# Side-chain substitutions in a minibinder against nuclear protein SET

A phenylalanine on a helix of the target, the bacterial nuclear protein SET, lies in a nonpolar patch beside an arginine, with polar loops on either side. The binder is a 65-residue miniprotein that lays its second helix across this surface.

Target sequence: MKKRLRNEHPLVIFKKSKIHGIGGFARADIQRGIRIIEYVGPKLAKAEAQAELEKQNSYIFTLDDDYDIDGSVEWNLARFINHGCQPNCEAEIDRDRIWILARRSIKAGEELTYNYSYDLDDYENRPCHCGAQGCVGYMVAERYFTRLRDRQKA

Starting binder: QFYDFEGWTLADYEEAIEELERALKELDAAIDASDGDDDELTLEYMEAMMEYDRAKRAYRALRKQ

Co-folded model of the target and the binder:
């Protein structure tokens, strides 16, 4: 039996984003270090996760060397939290769970973002419109920012 | 509501995907008209997006056979 989707998470309200589609926004002030929402879904072995990536499942999240989480399930509302190049959140993995947590104090009404940490492979297919100062224009891990900025100066 | 996809052909998926794309465009416009504050429209959009993602994945899986 399918459950109806609810916009009732205690720390996050989902609504239209200026970044992309729907975003998650802070309902109240959130202190640095607070675990805001869990990224949930079935745990997949790497071969299963690769098969999902080949179907263009955009919600595969790396858990560790052996497993990924398939966040494409209806109850994973964290799937709507957008990427940002200067994010106020980060992903933390603890005991096989993935938490989106505040990396600084967040005021009520701010859109929650974290860096999705993608590699450079096919990065041009993942444009970023987060609007942050210094945005590199694509959803890539922070370690690639300098490299991408150098390419854009050409 | 969400489709169960049992016994669907490629044409069934293509039709549903087109309907979902239309629904998403209509919901996006309605959300804009409400100045972004309509929670029920937002939830409808999120559900349609989830169903669209499900349909596209199932479609791609069937095409690969």
């Amino acid at each position: 039996m399918k459950k109806r989707l609810r916009n009732e998470h205690p720390l996050v309200i989902f609504k239209k984003s200026k970044i992309h589609g729907i975003g998650g926004f802070a309902r109240a002030d959130i202190q640095r270090g607070i675990r805001i929402i869990e990224y949930v879904g079935p745990k997949l072995a790497k071969a299963e996760a690769q098969a999902e990536l080949e179907k263009q499942n955009s919600y595969i999240f790396t858990l560790d060397d052996d497993y990924d989480i398939d966040g494409s399930v209806e109850w994973n509302l964290a799937r709507f939290i957008n990427h940002g190049c200067q994010p106020n959140c980060e992903a933390e993995i603890d005991r096989d769970r993935i938490w989106i947590l505040a990396r600084r104090s967040i005021k009520a009404g701010e859109e929650l973002t974290y860096n999705y940490s993608y590699d450079l492979d096919d990065y041009e297919n993942r444009p970023c419109h987060c609007g942050a100062q210094g945005c590199v224009g694509y959803m890539v891990a922070e370690r690639y920012f300098t490299r991408l900025r150098d390419r854009q100066k050409a | 509501q969400f489709y169960d996809f049992e016994g669907w052909t490629l044409a069934d998926y293509e039709e549903a995907i087109e309907e979902l794309e239309r629904a998403l465009k209509e919901l996006d416009a309605a959300i804009d008209a409400s100045d972004g504050d309509d929670d029920e429209l937002t939830l409808e959009y999120m559900e349609a997006m989830m169903e669209y993602d499900r349909a596209k994945r199932a479609y791609r899986a069937l095409r690969k056979q």

None of these binders has been made or assayed, so all structures and outcomes are computed predictions.

That phenylalanine is the target's Phe80, and Leu5, Phe14 and Ile22 complete its patch. The binder's Tyr45, Met46 and Met50 face the patch, while its Asp53 pairs with target Arg79. Each trial makes substitutions in the parent sequence, meaning the best binder so far.

## 1. Asp32 and Glu47

My guess is that tyrosines in place of Asp32 and Glu47 leave predicted binding about unchanged. On the first helix, position 32 gives up its salt bridge to target Lys16. On the second, Tyr47 keeps the backbone hydrogen bond to target Leu5 and also reaches Arg4 and Glu74. Gain and loss may cancel, and neither substitution is kept.

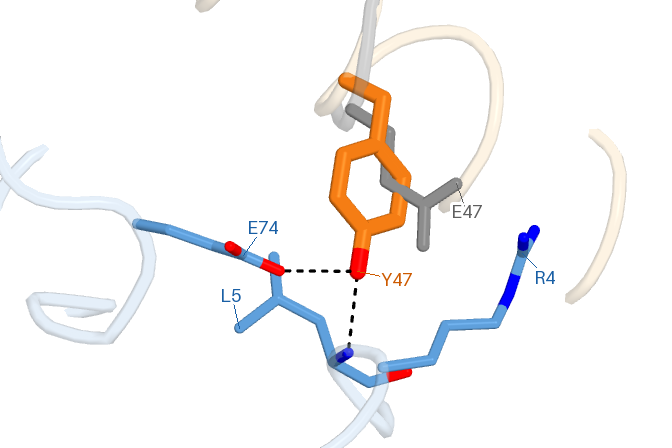
Tyrosine (orange) in place of Glu47 (gray), with target Arg4, Leu5 and Glu74 in blue. Each close-up shows one of several predicted models, with close polar atoms joined by dashes; the description keeps to bonds found in a majority of the models.

## 2. Asp39, Tyr45 and Arg60

Here the binder carries asparagines in place of Asp39 and Tyr45 and serine in place of Arg60, and is predicted to underperform the parent sequence. Asn39 still hydrogen-bonds to target Asn7, and Asn45 still meets Ile22, though with a polar group. Ser60 loses the hydrogen bonds to target Lys55 and Gln56, perhaps for lack of reach. Any of these could contribute, and all are dropped.

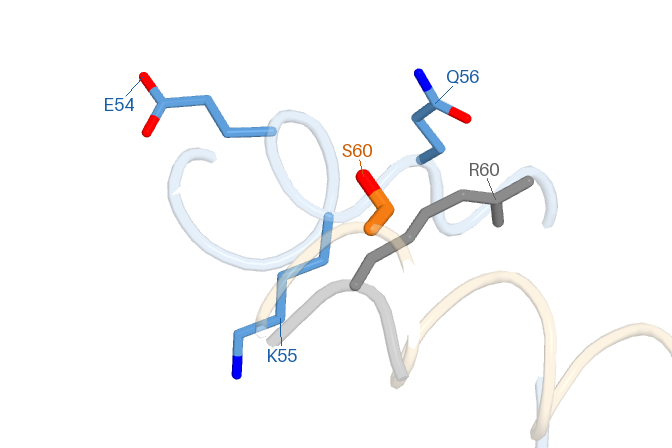
Serine in place of Arg60, beside target Glu54, Lys55 and Gln56.

## 3. Phe2, Asp28 and Glu47

What tyrosine in place of Phe2, threonine in place of Asp28 and isoleucine in place of Glu47 do is sharply reduce predicted binding. The variant cannot be placed reliably on the target. In the parent sequence, Phe2 rests against target Lys2 and Glu74, Asp28 pairs with Lys16, and Glu47 hydrogen-bonds to the Leu5 backbone. Losing the acidic groups may matter, but no substitution is isolated.

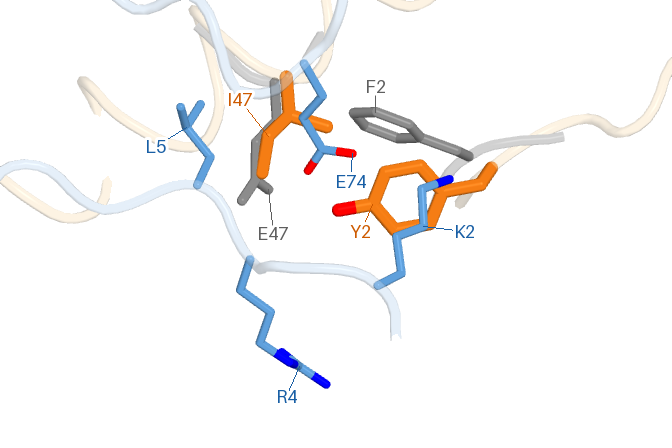
Tyrosine in place of Phe2 and isoleucine in place of Glu47, with target Lys2, Arg4, Leu5 and Glu74.

## 4. Phe2, Tyr45 and Asp53

I expect glutamine in place of Phe2, methionine in place of Tyr45 and isoleucine in place of Asp53 to weaken binding greatly. No dependable complex emerges. Isoleucine cannot reproduce the aspartate's salt bridge to target Arg79 or its hydrogen bond to Tyr59, a plausible cause, although the other substitutions may share the blame.

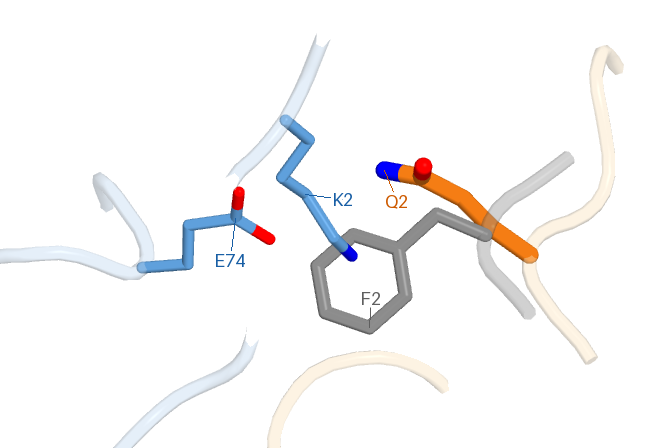
Glutamine in place of Phe2, near target Lys2 and Glu74.

## 5. Phe2 and Ile31

With lysine in place of Phe2 and aspartate in place of Ile31, the binder is predicted to fall short of the parent sequence. The new lysine, in the N-terminal loop, finds no lasting partner. Asp31 still lies against target Lys16 but offers less nonpolar surface, and binder Asp39 now sits near the like-charged target Glu8. Either could be a cost.

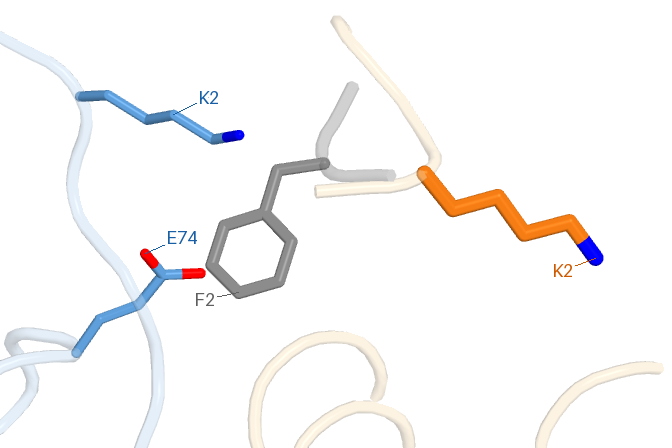
Lysine in place of the binder's Phe2, near the target's Lys2 and Glu74.

## 6. Met50

What glycine in place of Met50 does, basically, is cut predicted binding severely. The methionine lies among target Leu5, Glu74, Arg79 and Phe80, and without it the binder's position becomes uncertain. Glycine probably leaves a hollow over the patch and may also loosen the helix.

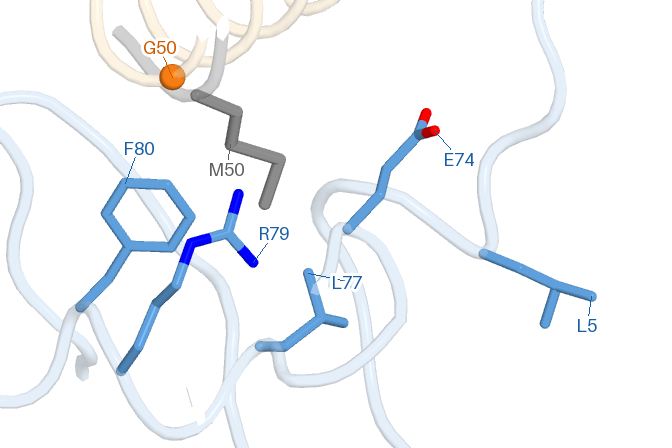
Glycine in place of Met50, facing target Leu5, Glu74, Leu77, Arg79 and Phe80.

## 7. Phe2 and Arg54

My prediction is that lysine in place of Phe2 and methionine in place of Arg54 weaken binding. Position 2 again lets go of target Lys2 and Glu74, and binder Arg60 loses its hydrogen bond to the target's Lys55 backbone. Position 54 has no persistent target contact before or after, so the contacts do not explain its role.

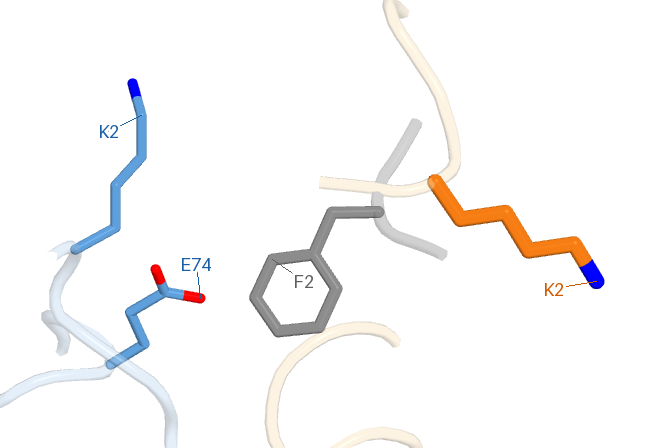
Lysine in place of Phe2 on the binder, with target Lys2 and Glu74.

## 8. Phe2, Asp39 and Met50

This binder carries serine in place of Phe2, leucine in place of Asp39 and glutamine in place of Met50, and trails the parent sequence badly in computed binding. Its placement is unreliable. Glutamine is close to methionine in size but would bring a polar amide to target Leu5 and Phe80, while the leucine side chain cannot hydrogen-bond to target Asn7. Both are plausible penalties.

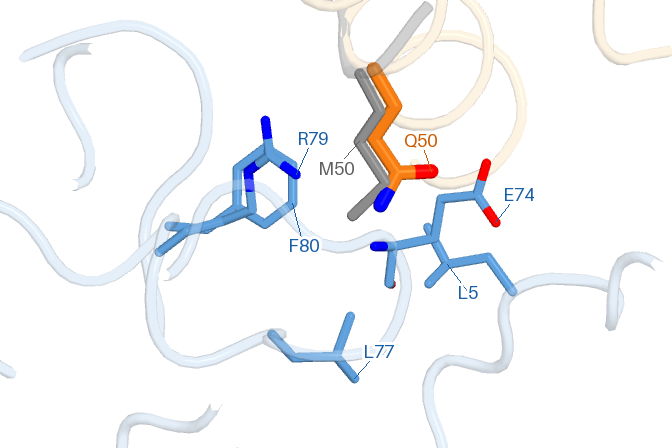
Glutamine in place of Met50, overlaid on the earlier design's pose, with target Leu5, Glu74, Arg79 and Phe80.

## 9. Tyr45

The effect of glycine in place of Tyr45 is a large drop in predicted binding. The tyrosine covers target Ile22, and the variant has no well-defined bound position. Lost packing, a more flexible helix or both could be responsible, so this does not establish a need for the ring itself.

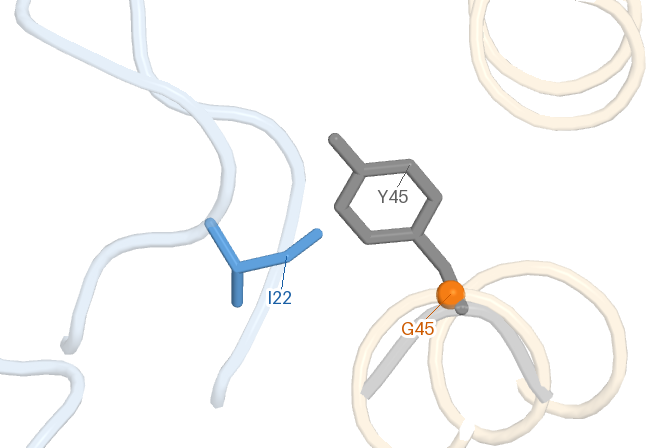
Glycine in place of Tyr45, opposite target Ile22.

## 10. Phe2

I expect arginine in place of Phe2 to leave binding much as it is. The contacts with target Lys2 and Glu74 disappear, while binder Met49 settles against target Gly21 and Ile22. The phenylalanine seems dispensable, which casts some suspicion on the accompanying substitutions in trials 5 and 7. The parent sequence is still the starting binder.

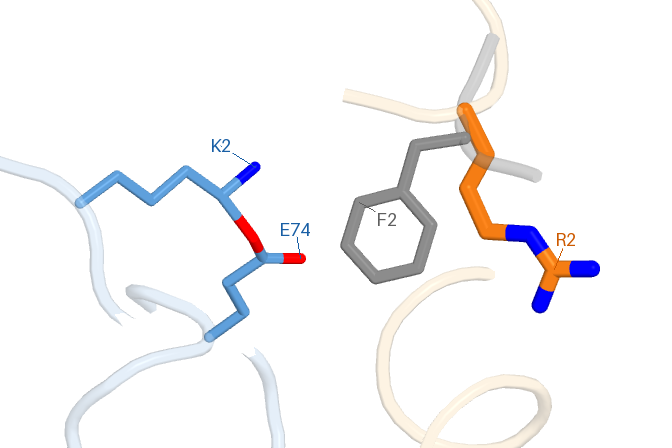
Arginine in place of Phe2, near target Lys2 and Glu74.

## 11. Thr42

Carrying serine in place of Thr42, the binder is predicted to perform far below the parent sequence. The threonine only grazes target Phe14, Lys15 and Ile22, yet removing its methyl group leaves no trustworthy complex. Such light contacts do not explain so large a loss, though the methyl may help seal the edge of the patch.

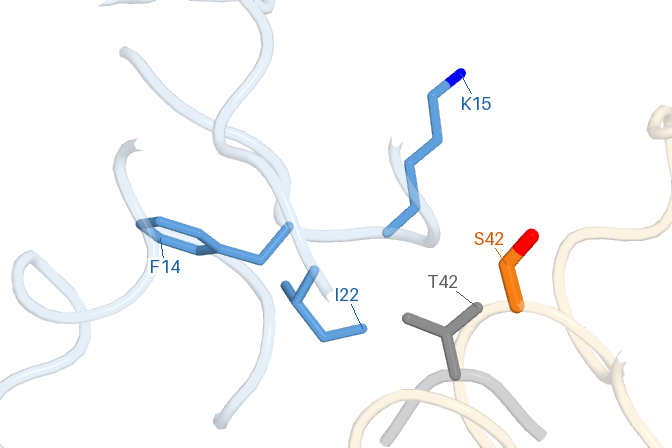
Serine in place of Thr42, with target Phe14, Lys15 and Ile22.

## 12. Met46

What serine in place of Met46 does is greatly reduce modelled binding. The methionine spans target Leu5, Phe14, Ile22 and Phe80. A short, polar side chain presumably cannot fill that space, and the variant finds no convincing seat on the target.

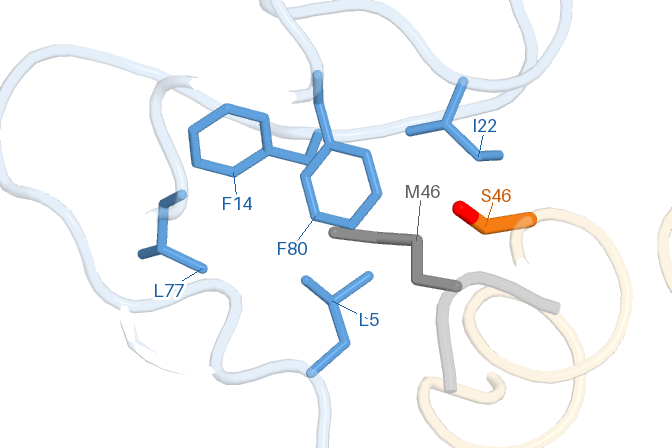
Serine in place of Met46, among target Leu5, Phe14, Ile22, Leu77 and Phe80.

## 13. Glu47, Met50 and Lys64

My expectation is that phenylalanine in place of Glu47, glycine in place of Met50 and tyrosine in place of Lys64 weaken binding drastically. The bound arrangement is uncertain, and tyrosine cannot keep the lysine's salt bridge to target Glu54. Gly50 alone suffices for such a loss in trial 6, so little can be inferred about the aromatic substitutions.

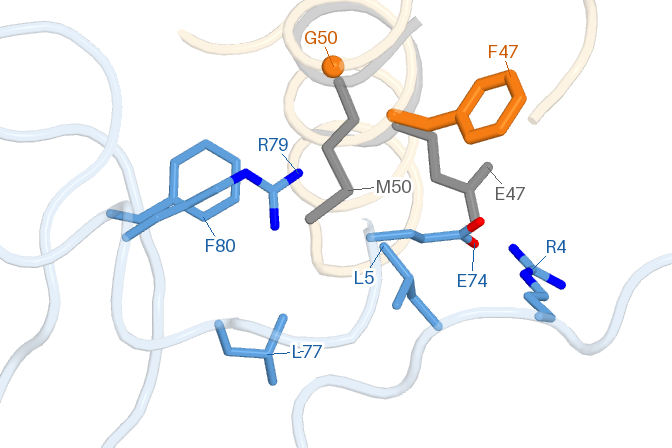
Glycine in place of Met50 and phenylalanine in place of Glu47, with target Arg4, Leu5, Glu74, Arg79 and Phe80.

## 14. Gly36 and Asp53

Here the binder has tyrosine in place of Gly36 and phenylalanine in place of Asp53, and is predicted to bind far less well than the parent sequence. Tyr36, in the loop between the helices, reaches target Lys16. Phe53 leans on target Tyr59 but forfeits the hydrogen bond to it and the salt bridge to Arg79. As in trial 4, nonpolar bulk seems a poor exchange for that pairing, though replacing a loop glycine could also strain the binder.

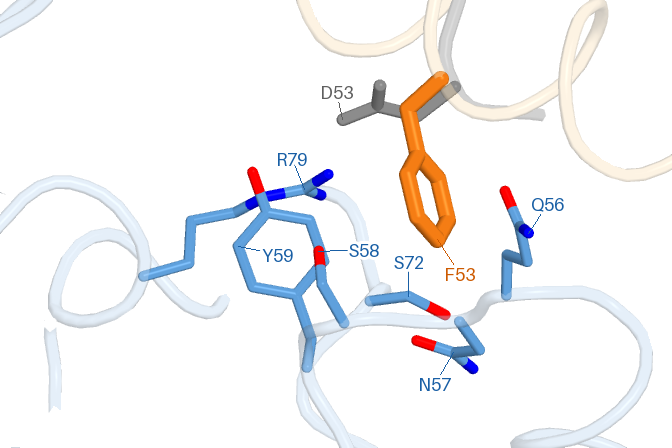
Phenylalanine in place of Asp53, with target Asn57, Tyr59, Ser72 and Arg79.

## 15. Arg60

What asparagine in place of Arg60 does, basically, is boost predicted binding. Unlike the serine of trial 2, it keeps the hydrogen bonds to the target's Lys55 backbone and Gln56. Binder Asp53 and Lys64 also gain packing against target Tyr59 and Glu54, respectively. A compact, neutral amide may let the helix sit more snugly beside the target's lysine. This variant becomes the parent sequence.

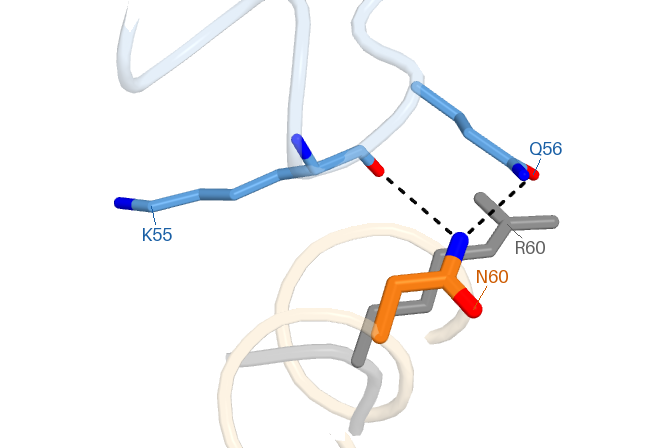
Asparagine in place of Arg60, beside target Lys55 and Gln56.

## 16. Phe2, Tyr45 and Ala61

My guess is that arginine in place of Phe2, valine in place of Tyr45 and glycine in place of Ala61 strengthen predicted binding. Val45 preserves the contact with target Ile22, suggesting that a small branched side chain is enough there. Arg2 has no stable partner and Gly61 only brushes target Lys55, so the contacts do not explain the gain. All three substitutions are carried forward.

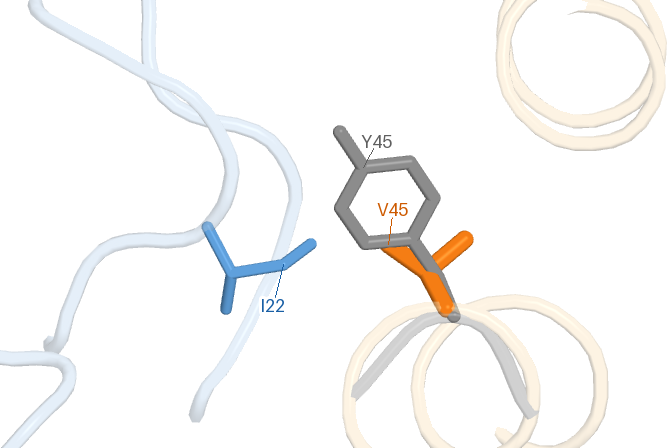
Valine in place of Tyr45, opposite target Ile22.

## 17. Thr42 and Arg57

With valine in place of Thr42 and isoleucine in place of Arg57, the binder is predicted to outperform the parent sequence. Valine trades the hydroxyl for a methyl and turns glancing contact with target Phe14 and Lys15 into steady packing. In the parent sequence, Arg57 hydrogen-bonds to target Ser72 but lacks its initial salt bridges to Glu52 and Asp70 and lies near the positive Arg79. Ile57 gives up that bond, removes the likely repulsion and rests against target Lys55 and Asn57. Either substitution could supply the gain, and both are kept.

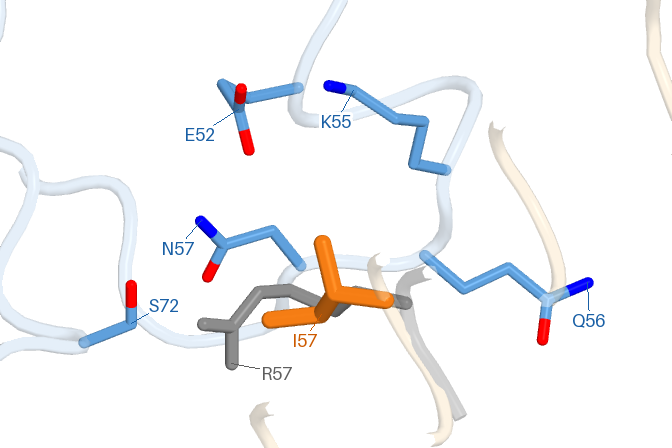
Isoleucine in place of Arg57, with target Glu52, Lys55, Gln56, Asn57 and Ser72.

## The resulting binder and the site's preferences

The best design is that of trial 17, which carries Arg2, Val42, Val45, Ile57, Asn60 and Gly61 and is predicted to bind far better than the start. In its confidently modelled interface, binder Arg2 pairs with target Glu74, and binder Met49 covers target Ile22 and Phe80.

Final binder: QRYDFEGWTLADYEEAIEELERALKELDAAIDASDGDDDELVLEVMEAMMEYDRAKIAYNGLRKQ

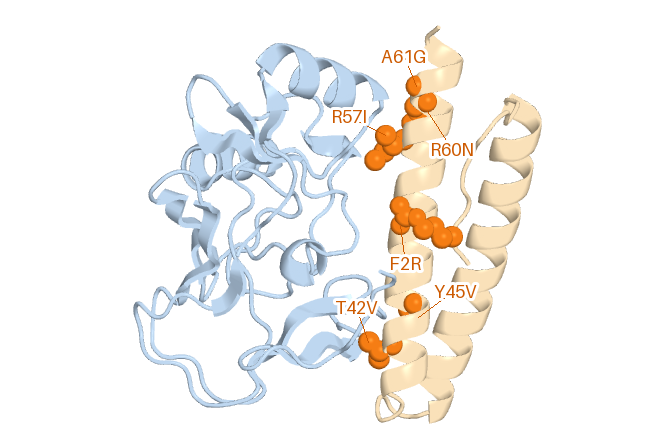
The final complex, with the target pale blue, the binder pale orange and side chains that differ from the start as orange spheres.

The predictions favor a nonpolar helical face over the target's Leu5, Phe14, Ile22 and Phe80. Binder Met46 and Met50 supply long side chains at its center, and compact valines suit positions 42 and 45 at its edge, although neither valine is tried alone.

Farther along the helix, they favor aspartate at 53 for target Arg79 and Tyr59, and a neutral amide at 60 for the target's Lys55 backbone. Isoleucine appears to suit 57, but the evidence there and at 53 comes from combined substitutions. Binder Asp28, Ile31 and Asp32 remain around target Lys16, with their individual worth unresolved, while position 2 needs no aromatic ring.

The predictions argue most clearly against glycine at 45 or 50 and serine at 42 or 46. More tentatively, they disfavor polar amides over the nonpolar patch and hydrophobic replacements for Asp53.